Substitutions in a minibinder against a Streptomyces Mrr domain protein

The target was a restriction endonuclease type IV Mrr domain-containing protein from Streptomyces, possibly a single domain of it. All structures and effects on binding described here came from computation, with no laboratory measurement.

Target sequence: MQNAMIETCSELRRDVNLLRKDVHAIKATLYEAAPGTPRPELASLMPAVDVMSWKQFEQHVAQLCRRDGCTDVVVTGGKGDLGADVIALLPDGRRLVIQCKRQAAHRAVTTADMQRFIGAARPEHHADIALYAVTCRFTKSALALAARHGITVMPRELFAAWNAGARLETLLLNTAA

Starting design: SEEELLEELLEIGKENGVSEEITRKLFEEAKKAVEKKGYDEETSIKAIMRRFGGNLIKYFAKQ

Backbone model:
């Protein structure tokens, strides 16, 4: 019996089990946003995020990237940079550029906010994947603009899943071009 | 083994209330997308799994 065959089957099963866990968490947070079915364990992790300063939030996002296997993770600090807060290399070598915004859950990222990020992510930072990750929501117009320009959006519900352990690579799959 | 992957993905669909028919459709869509890339078998299996995950998440978002 070849050890390589046994290891390959074990690796596939492990990867599938990770996907299963991520899908369950993401489905739960998507349905939790609907009235009547909260998932307290996922919601209980967000209060710590909600009290972070904007600088702490950027560092937290960077830590989540590192947890999920990104390398060369840099927090730009927002100062002097053109609309990007975190830059990283995904495990597959693609360049990830992230705008982060920690705000009250009822607030929304506007079209103007999204336009600034669109102008920075690929022209200035050479993003392969441009991600807008927030603790709030997006307006309908901001979402439409993001879709037209290939910007990956992560509203509060998906961020909550990421924060709770769902892997970045899974969350990026539904928006990859 | 692509067959082993499909068996596992059918279980994930079932666990989440997705019919076998829909799960197979999402799998075939992922498989077709990956076949265009020309990857070797091991890379293809991982890519199919990843793209299936995205397709499934999109399906939930529409429900």
């Amino acid at each position: 019996m070849q050890n390589a065959m046994i290891e390959t089957c074990s690796e596939l099963r492990r990867d599938v089990n990770l996907l299963r866990k991520d899908v369950h968490a993401i489905k739960a947070t998507l349905y939790e946003a609907a009235p009547g079915t909260p998932r307290p364990e996922l919601a209980s992790l967000m209060p710590a995020v909600d009290v972070m300063s904007w600088k702490q939030f950027e560092q937290h996002v960077a830590q989540l990237c590192r947890r999920d296997g990104c390398t060369d993770v840099v927090v730009t600090g927002g100062k002097g940079d053109l609309g990007a807060d975190v830059i990283a290399l995904l495990p597959d070598g693609r360049r990830l550029v992230i705008q982060c915004k920690r705000q009250a859950a009822h607030r929304a990222v506007t079209t103007a906010d999204m336009q600034r990020f669109i102008g920075a992510a690929r022209p200035e930072h050479h993003a392969d994947i441009a991600l807008y990750a927030v603790t709030c929501r997006f307006t309908k117009s901001a979402l439409a603009l993001a879709a037209r320009h290939g910007i990956t959006v992560m509203p509060r519900e998906l961020f909550a899943a990421w924060n709770a352990g769902a892997r970045l690579e899974t969350l990026l799959l539904n928006t990859a071009a | 083994s692509e067959e082993e992957l499909l068996e596992e993905l059918l279980e994930i669909g079932k666990e989440n209330g997705v019919s076998e028919e829909i799960t197979r459709k999402l799998f075939e869509e992922a498989k077709k997308a990956v076949e265009k890339k020309g990857y070797d078998e091991e890379t293809s299996i991982k890519a199919i799994m990843r793209r299936f995950g995205g397709n499934l998440i999109k399906y939930f978002a529409k429900q």

The 63-residue binder laid its first and third helices against a helical stretch near the target's N-terminus. From helix 1, L5 packed on target L12, E8 formed salt bridges with target R13 and R20, I12 and E15 met target R20, and N16 reached target K27. From helix 3, I45, M49, L56, I57 and F60 covered a largely nonpolar strip that included target L12, V16, V23 and I26. Binder R50, I57 and K58 also reached the target's C-terminal region, at E169, T170, L173 and N174. Each round began from the best design so far, called the working design, and was compared with it.

Round 1 tried F60D in helix 3, where the phenylalanine had packed on target V23 and K27. Following this substitution, the target was predicted to be bound about as well as before. The aspartate formed a salt bridge with target K27, which may have offset the lost ring packing, while contacts elsewhere shifted in both directions. The working design stayed as it was.

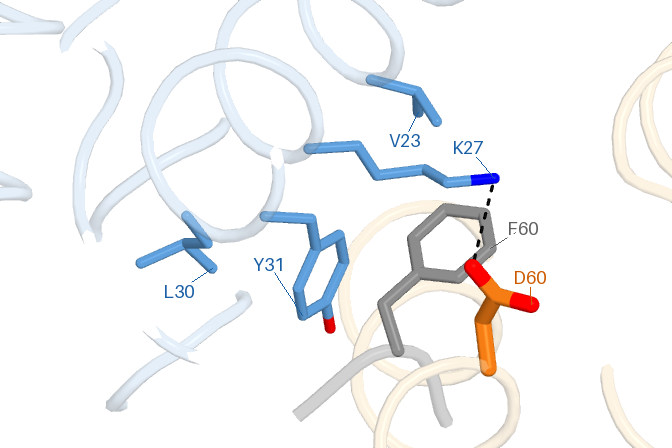
F60D beside target V23, K27, L30 and Y31, with the old side chain gray, the new one orange and target residues blue. Throughout, dashed lines are the polar contacts of just the one model drawn; the description keeps to bonds found in a majority of the models.

Round 2 combined R51K/I57T/Q63M. Binder I57 had packed on target I26 and T170, while R51 only grazed target L173 and Q63 grazed target Y31. The bottom line was poorer predicted binding, and the variant was dropped. It had no reliable placement on the target. Putting a smaller, polar threonine in a packing position was a plausible cause, though the substitutions could not be separated.

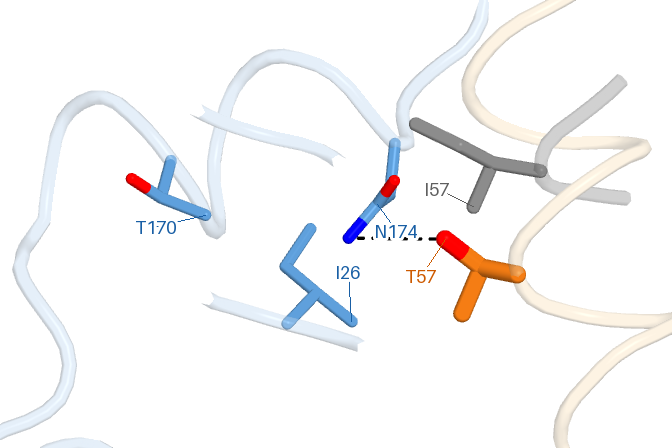
I57T with target I26, T170 and N174.

Round 3 made M49Q/R50Q/F60M, all in helix 3. The methionine had lain against target D15 and V16, the arginine had paired with target E169 and packed on L173, and the phenylalanine had covered target V23 and K27. The computed binding call was weaker than the working design, which was retained. No dependable pose emerged, perhaps because nonpolar packing and a charge pair were disturbed together.

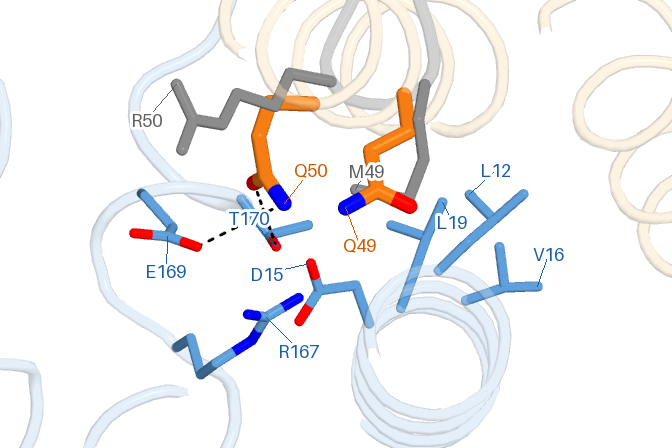
M49Q and R50Q with target L12, D15, V16, L19, R167, E169 and T170.

Round 4 tested R50Q/R51L/F52I. Besides the salt bridge from binder R50 to target E169 and its packing on target L173, these positions offered only light touches, R51 on target L173 and F52 on target L19. Introducing the set lowered predicted affinity, and it was discarded. The pose was again uncertain. Losing both positive charges may have mattered, as might losing the ring's support of the binder's own fold.

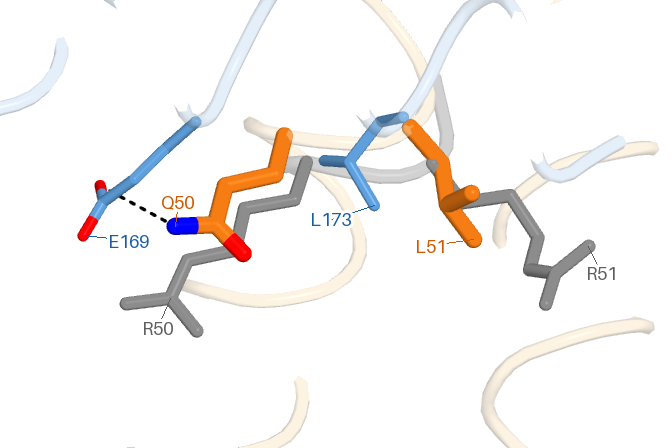
R50Q and R51L with target E169 and L173.

Round 5 tried A61M near the end of helix 3, where alanine had made no consistent contact. Following A61M, the target was predicted to be bound far better. The methionine packed on target L30 and L158, and binder I57 gained packing on target L173. A long, flexible nonpolar side chain apparently reached a hydrophobic patch that alanine was too short to cover. This became the working design.

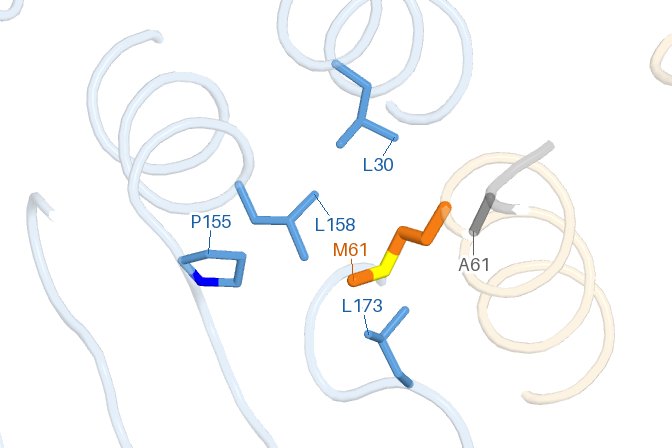
A61M with target L30, P155, L158 and L173.

Round 6 paired E15I/F60S. The glutamate, in helix 1, had packed on target R20 and formed a salt bridge with it, and the phenylalanine still lay on target V23 and K27. The bottom line was poorer modelled binding, so neither was kept. The binder took a different pose, with I15 just brushing target R13 and S60 holding no stable contact. Giving up anchors on both helices probably allowed the move.

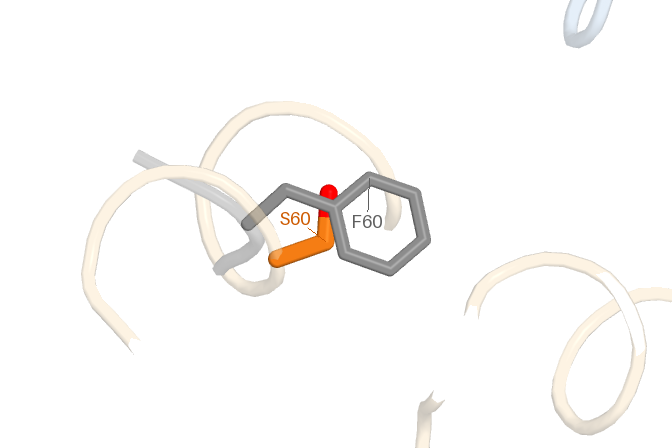
F60S, with the old binder laid onto the new pose and no target residue near enough to draw.

Round 7 made F60M alone, replacing the ring that lay on target V23 and K27. The predicted call was weaker binding, and phenylalanine stayed. Methionine kept those contacts and added target L30, so the contacts did not explain the decline.

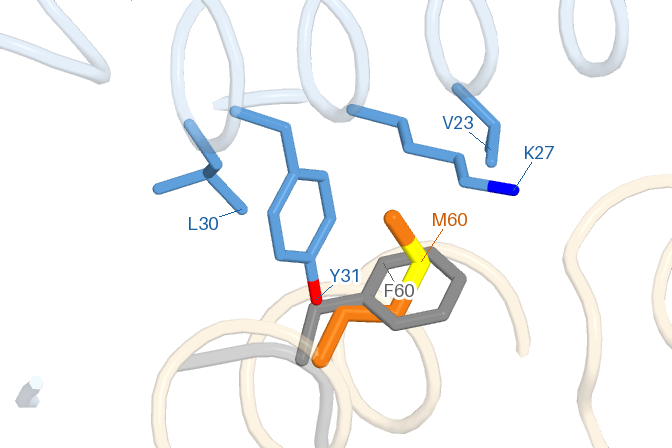
F60M with target V23, K27, L30 and Y31.

Round 8 tested G54A in helix 3, where glycine had skimmed target L173 and N174. Introducing alanine lowered the computed affinity, and it was not adopted. The new methyl group packed on target L173, and alanine normally suits a helix better than glycine, so the reason was unclear.

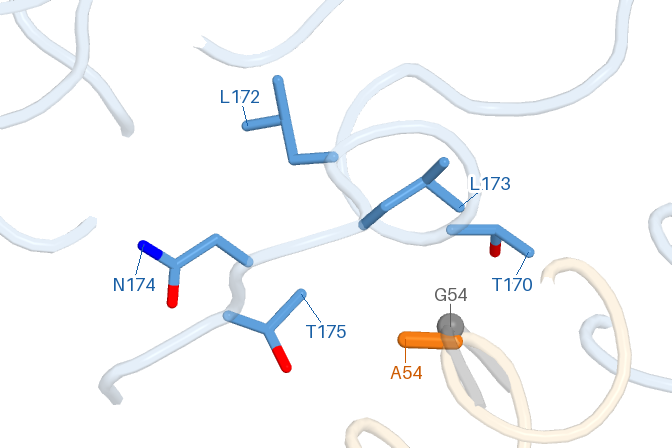
G54A with target T170, L172, L173, N174 and T175.

Round 9 combined E11S/F60Y. Binder E11, in helix 1, had only brushed target R20, while F60 packed on target V23 and K27. Following the pair, the target was predicted to be bound far worse, and the working design stood. No trustworthy pose was found. The added hydroxyl may have fitted badly, or the lost negative charge may have mattered near the target's arginines.

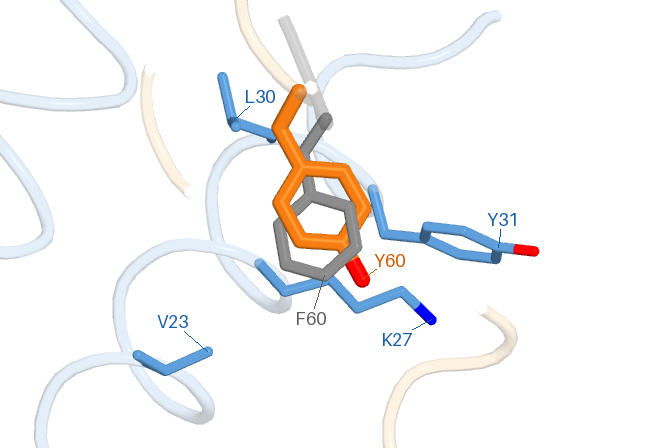
F60Y with target V23, K27, L30 and Y31.

Round 10 tried I12L/R51Q. Binder I12 had packed on target L19 and R20, and R51 now lightly touched target N174. The bottom line was improved predicted binding. Leucine kept the same partners, while glutamine packed on target A176 and hydrogen-bonded to its backbone. Binder K37, in helix 2, gained target A177, although E8 lost its salt bridge to target R20 and F60 left target V23. A new hold on the target's tail or leucine's stronger helix preference could have been responsible. Both substitutions were carried forward.

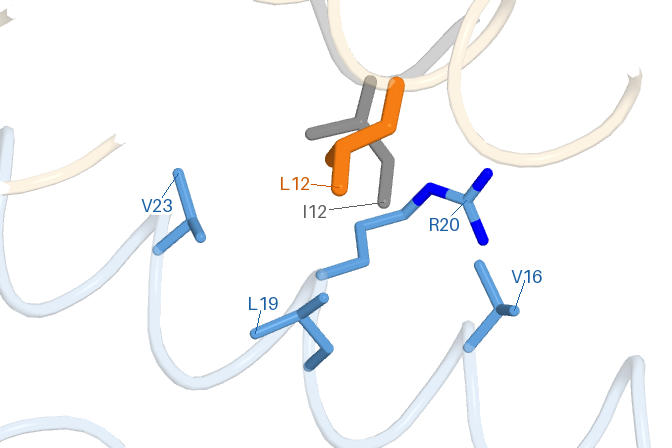
I12L with target V16, L19, R20 and V23.

Round 11 made E11Q/K37H/R50H. Binder K37 had packed on target A177, whereas E11 and R50 by now only grazed target R20 and E169, respectively. The computed call was far weaker binding, and the set was dropped. H37 lost the tail contact, Q11 still grazed target R20, and H50 brushed target E169 and A176. Such small contact changes hardly explained so large a drop, though removing three charged side chains may have contributed.

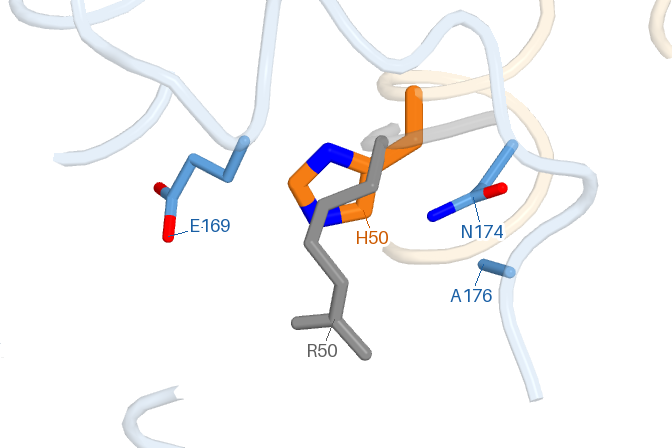
R50H with target E169, N174 and A176.

Round 12 paired Q51R/G54A. The glutamine had packed on target A176 and bonded to its backbone, and the glycine had skimmed target T170 and L173. Introducing the pair raised predicted affinity, and both entered the working design. The restored arginine packed on target A176 and A177 and the alanine on target L173, while binder K37 let go of target A177. Since G54A alone had fared worse in round 8, either the arginine supplied the gain or the alanine's effect depended on its surroundings.

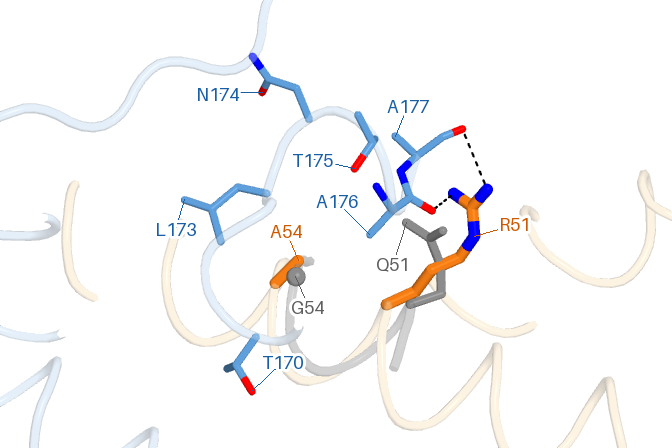
Q51R and G54A with target T170, L173, N174, T175, A176 and A177.

Round 13 combined E4W/I45E/F60M. Binder E4, early in helix 1, had barely reached target C9 and L12, I45 had grazed target L12, and F60 had packed on target K27. Following these substitutions, the target was predicted to be bound better. W4 packed on target L12, R13 and V16, E45 on target L12, and M60 on target V23 and K27. Binder E8 switched its salt bridge from target R13 to R20 and left target V16, and L5 left target L12. Binder L12 gained target V23, and E42 gained target T8. The broad tryptophan ring covering nonpolar surface was a plausible contributor, but it was never tested alone. All three were kept.

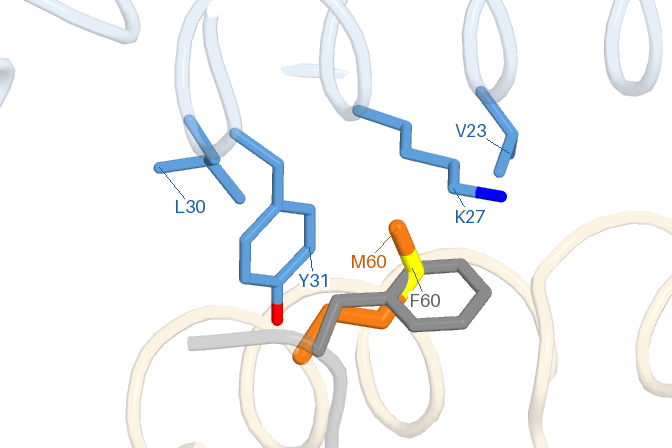
F60M with target V23, K27, L30 and Y31.

Round 14 tested E8V/N16E/Y39W. Binder E8 had paired with target R20, N16 had packed on target K27, and Y39, in a loop, had brushed target A177. The bottom line was far poorer predicted binding, and none was kept. The variant had no reliable pose. Valine could not form the salt bridge and is a poor helix former, which may have outweighed any attraction between the new glutamate and target K27.

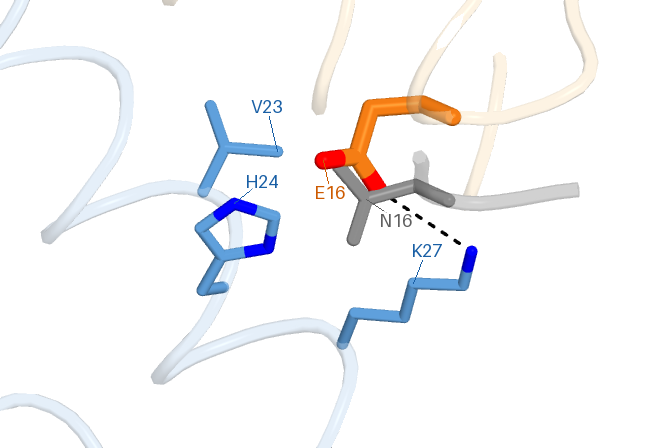
N16E with target V23, H24 and K27.

Round 15 made E8K/A54M/L56M. The glutamate had paired with target R20, the alanine had packed on target L173, and the leucine on target V23. The modelled call was far weaker binding, leaving the working design in place. No pose was dependable. Lysine could have been repelled by target R20, and methionine at position 54 may have crowded the target's tail.

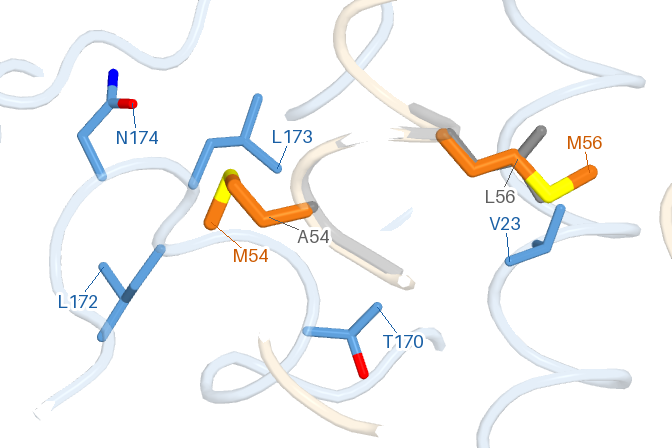
A54M and L56M, laid onto the earlier design's pose, with target V23, T170, L172, L173 and N174.

Round 16 tried E45F alone, where the glutamate had packed on target L12. Introducing phenylalanine lowered predicted affinity sharply, and it was rejected. The ring still packed on that leucine, but binder W4 lost target V16, and R51 lost its packing and backbone hydrogen bond at target A176. A side chain bulkier than isoleucine or glutamate may have nudged the binder out of register.

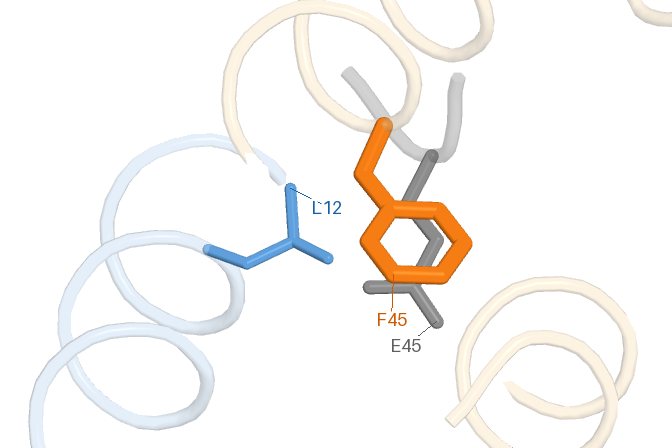
E45F with target L12.

Round 17 combined M49Q/R50G/M61A. Binder M49 had packed on target D15 and V16, R50 had grazed target E169, and M61 had packed on target L30 and L158. Following this set, the target was predicted to be bound far worse, and it was discarded. No convincing pose remained. Reversing the gain of round 5 was a likely factor, though a polar residue at 49 and a helix-loosening glycine at 50 could also have hurt.

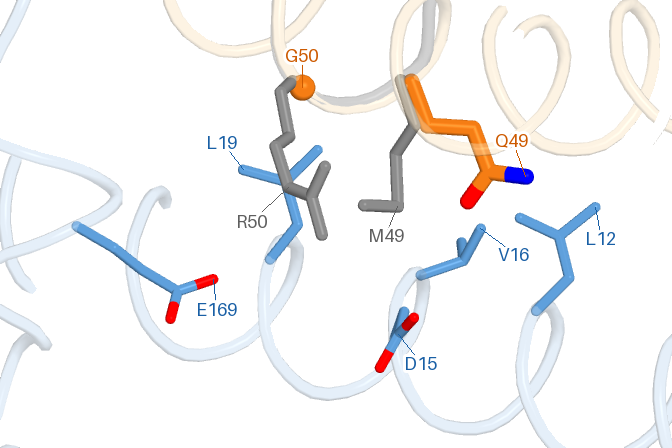
M49Q and R50G, laid onto the earlier design's pose, with target L12, D15, V16, L19 and E169.

The best design overall came from round 13 and differed from the start by E4W/I12L/I45E/G54A/F60M/A61M. It was predicted to bind far better than the starting design, with a confidently modelled interface.

Final design: SEEWLLEELLELGKENGVSEEITRKLFEEAKKAVEKKGYDEETSEKAIMRRFGANLIKYMMKQ

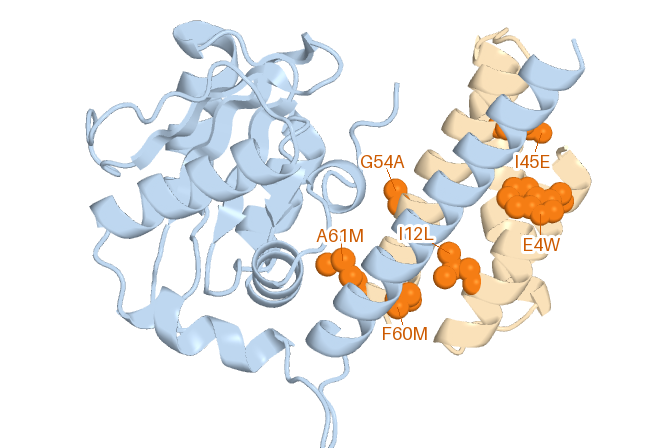
The final complex, with the target pale blue, the binder pale orange and side chains that differ from the start as orange spheres.

Taken together, the predictions favored nonpolar coverage along the target's N-terminal helical stretch. The clearest case was methionine at binder position 61, reaching target L30 and L158. Binder W4 and M49 covered the region around target V16, and binder L12, L56 and I57 gathered around target V23. At the edges, the favored design had acidic E8 and E15 facing target R20, K46 paired with target E11, and R51 hydrogen-bonded to the backbone of target A176 and A177, with a small alanine at 54 against target L173. Position 60 was less demanding, since aspartate matched phenylalanine early on, and both M60 and A54 were kept only in combinations after faring worse alone.

The predictions disfavored a bulky phenylalanine at binder position 45. They also went against every variant that removed the acid at 8, 11 or 15, put a polar residue at 49 or 57, or replaced R50, although those substitutions always came with others and their separate costs remained unknown.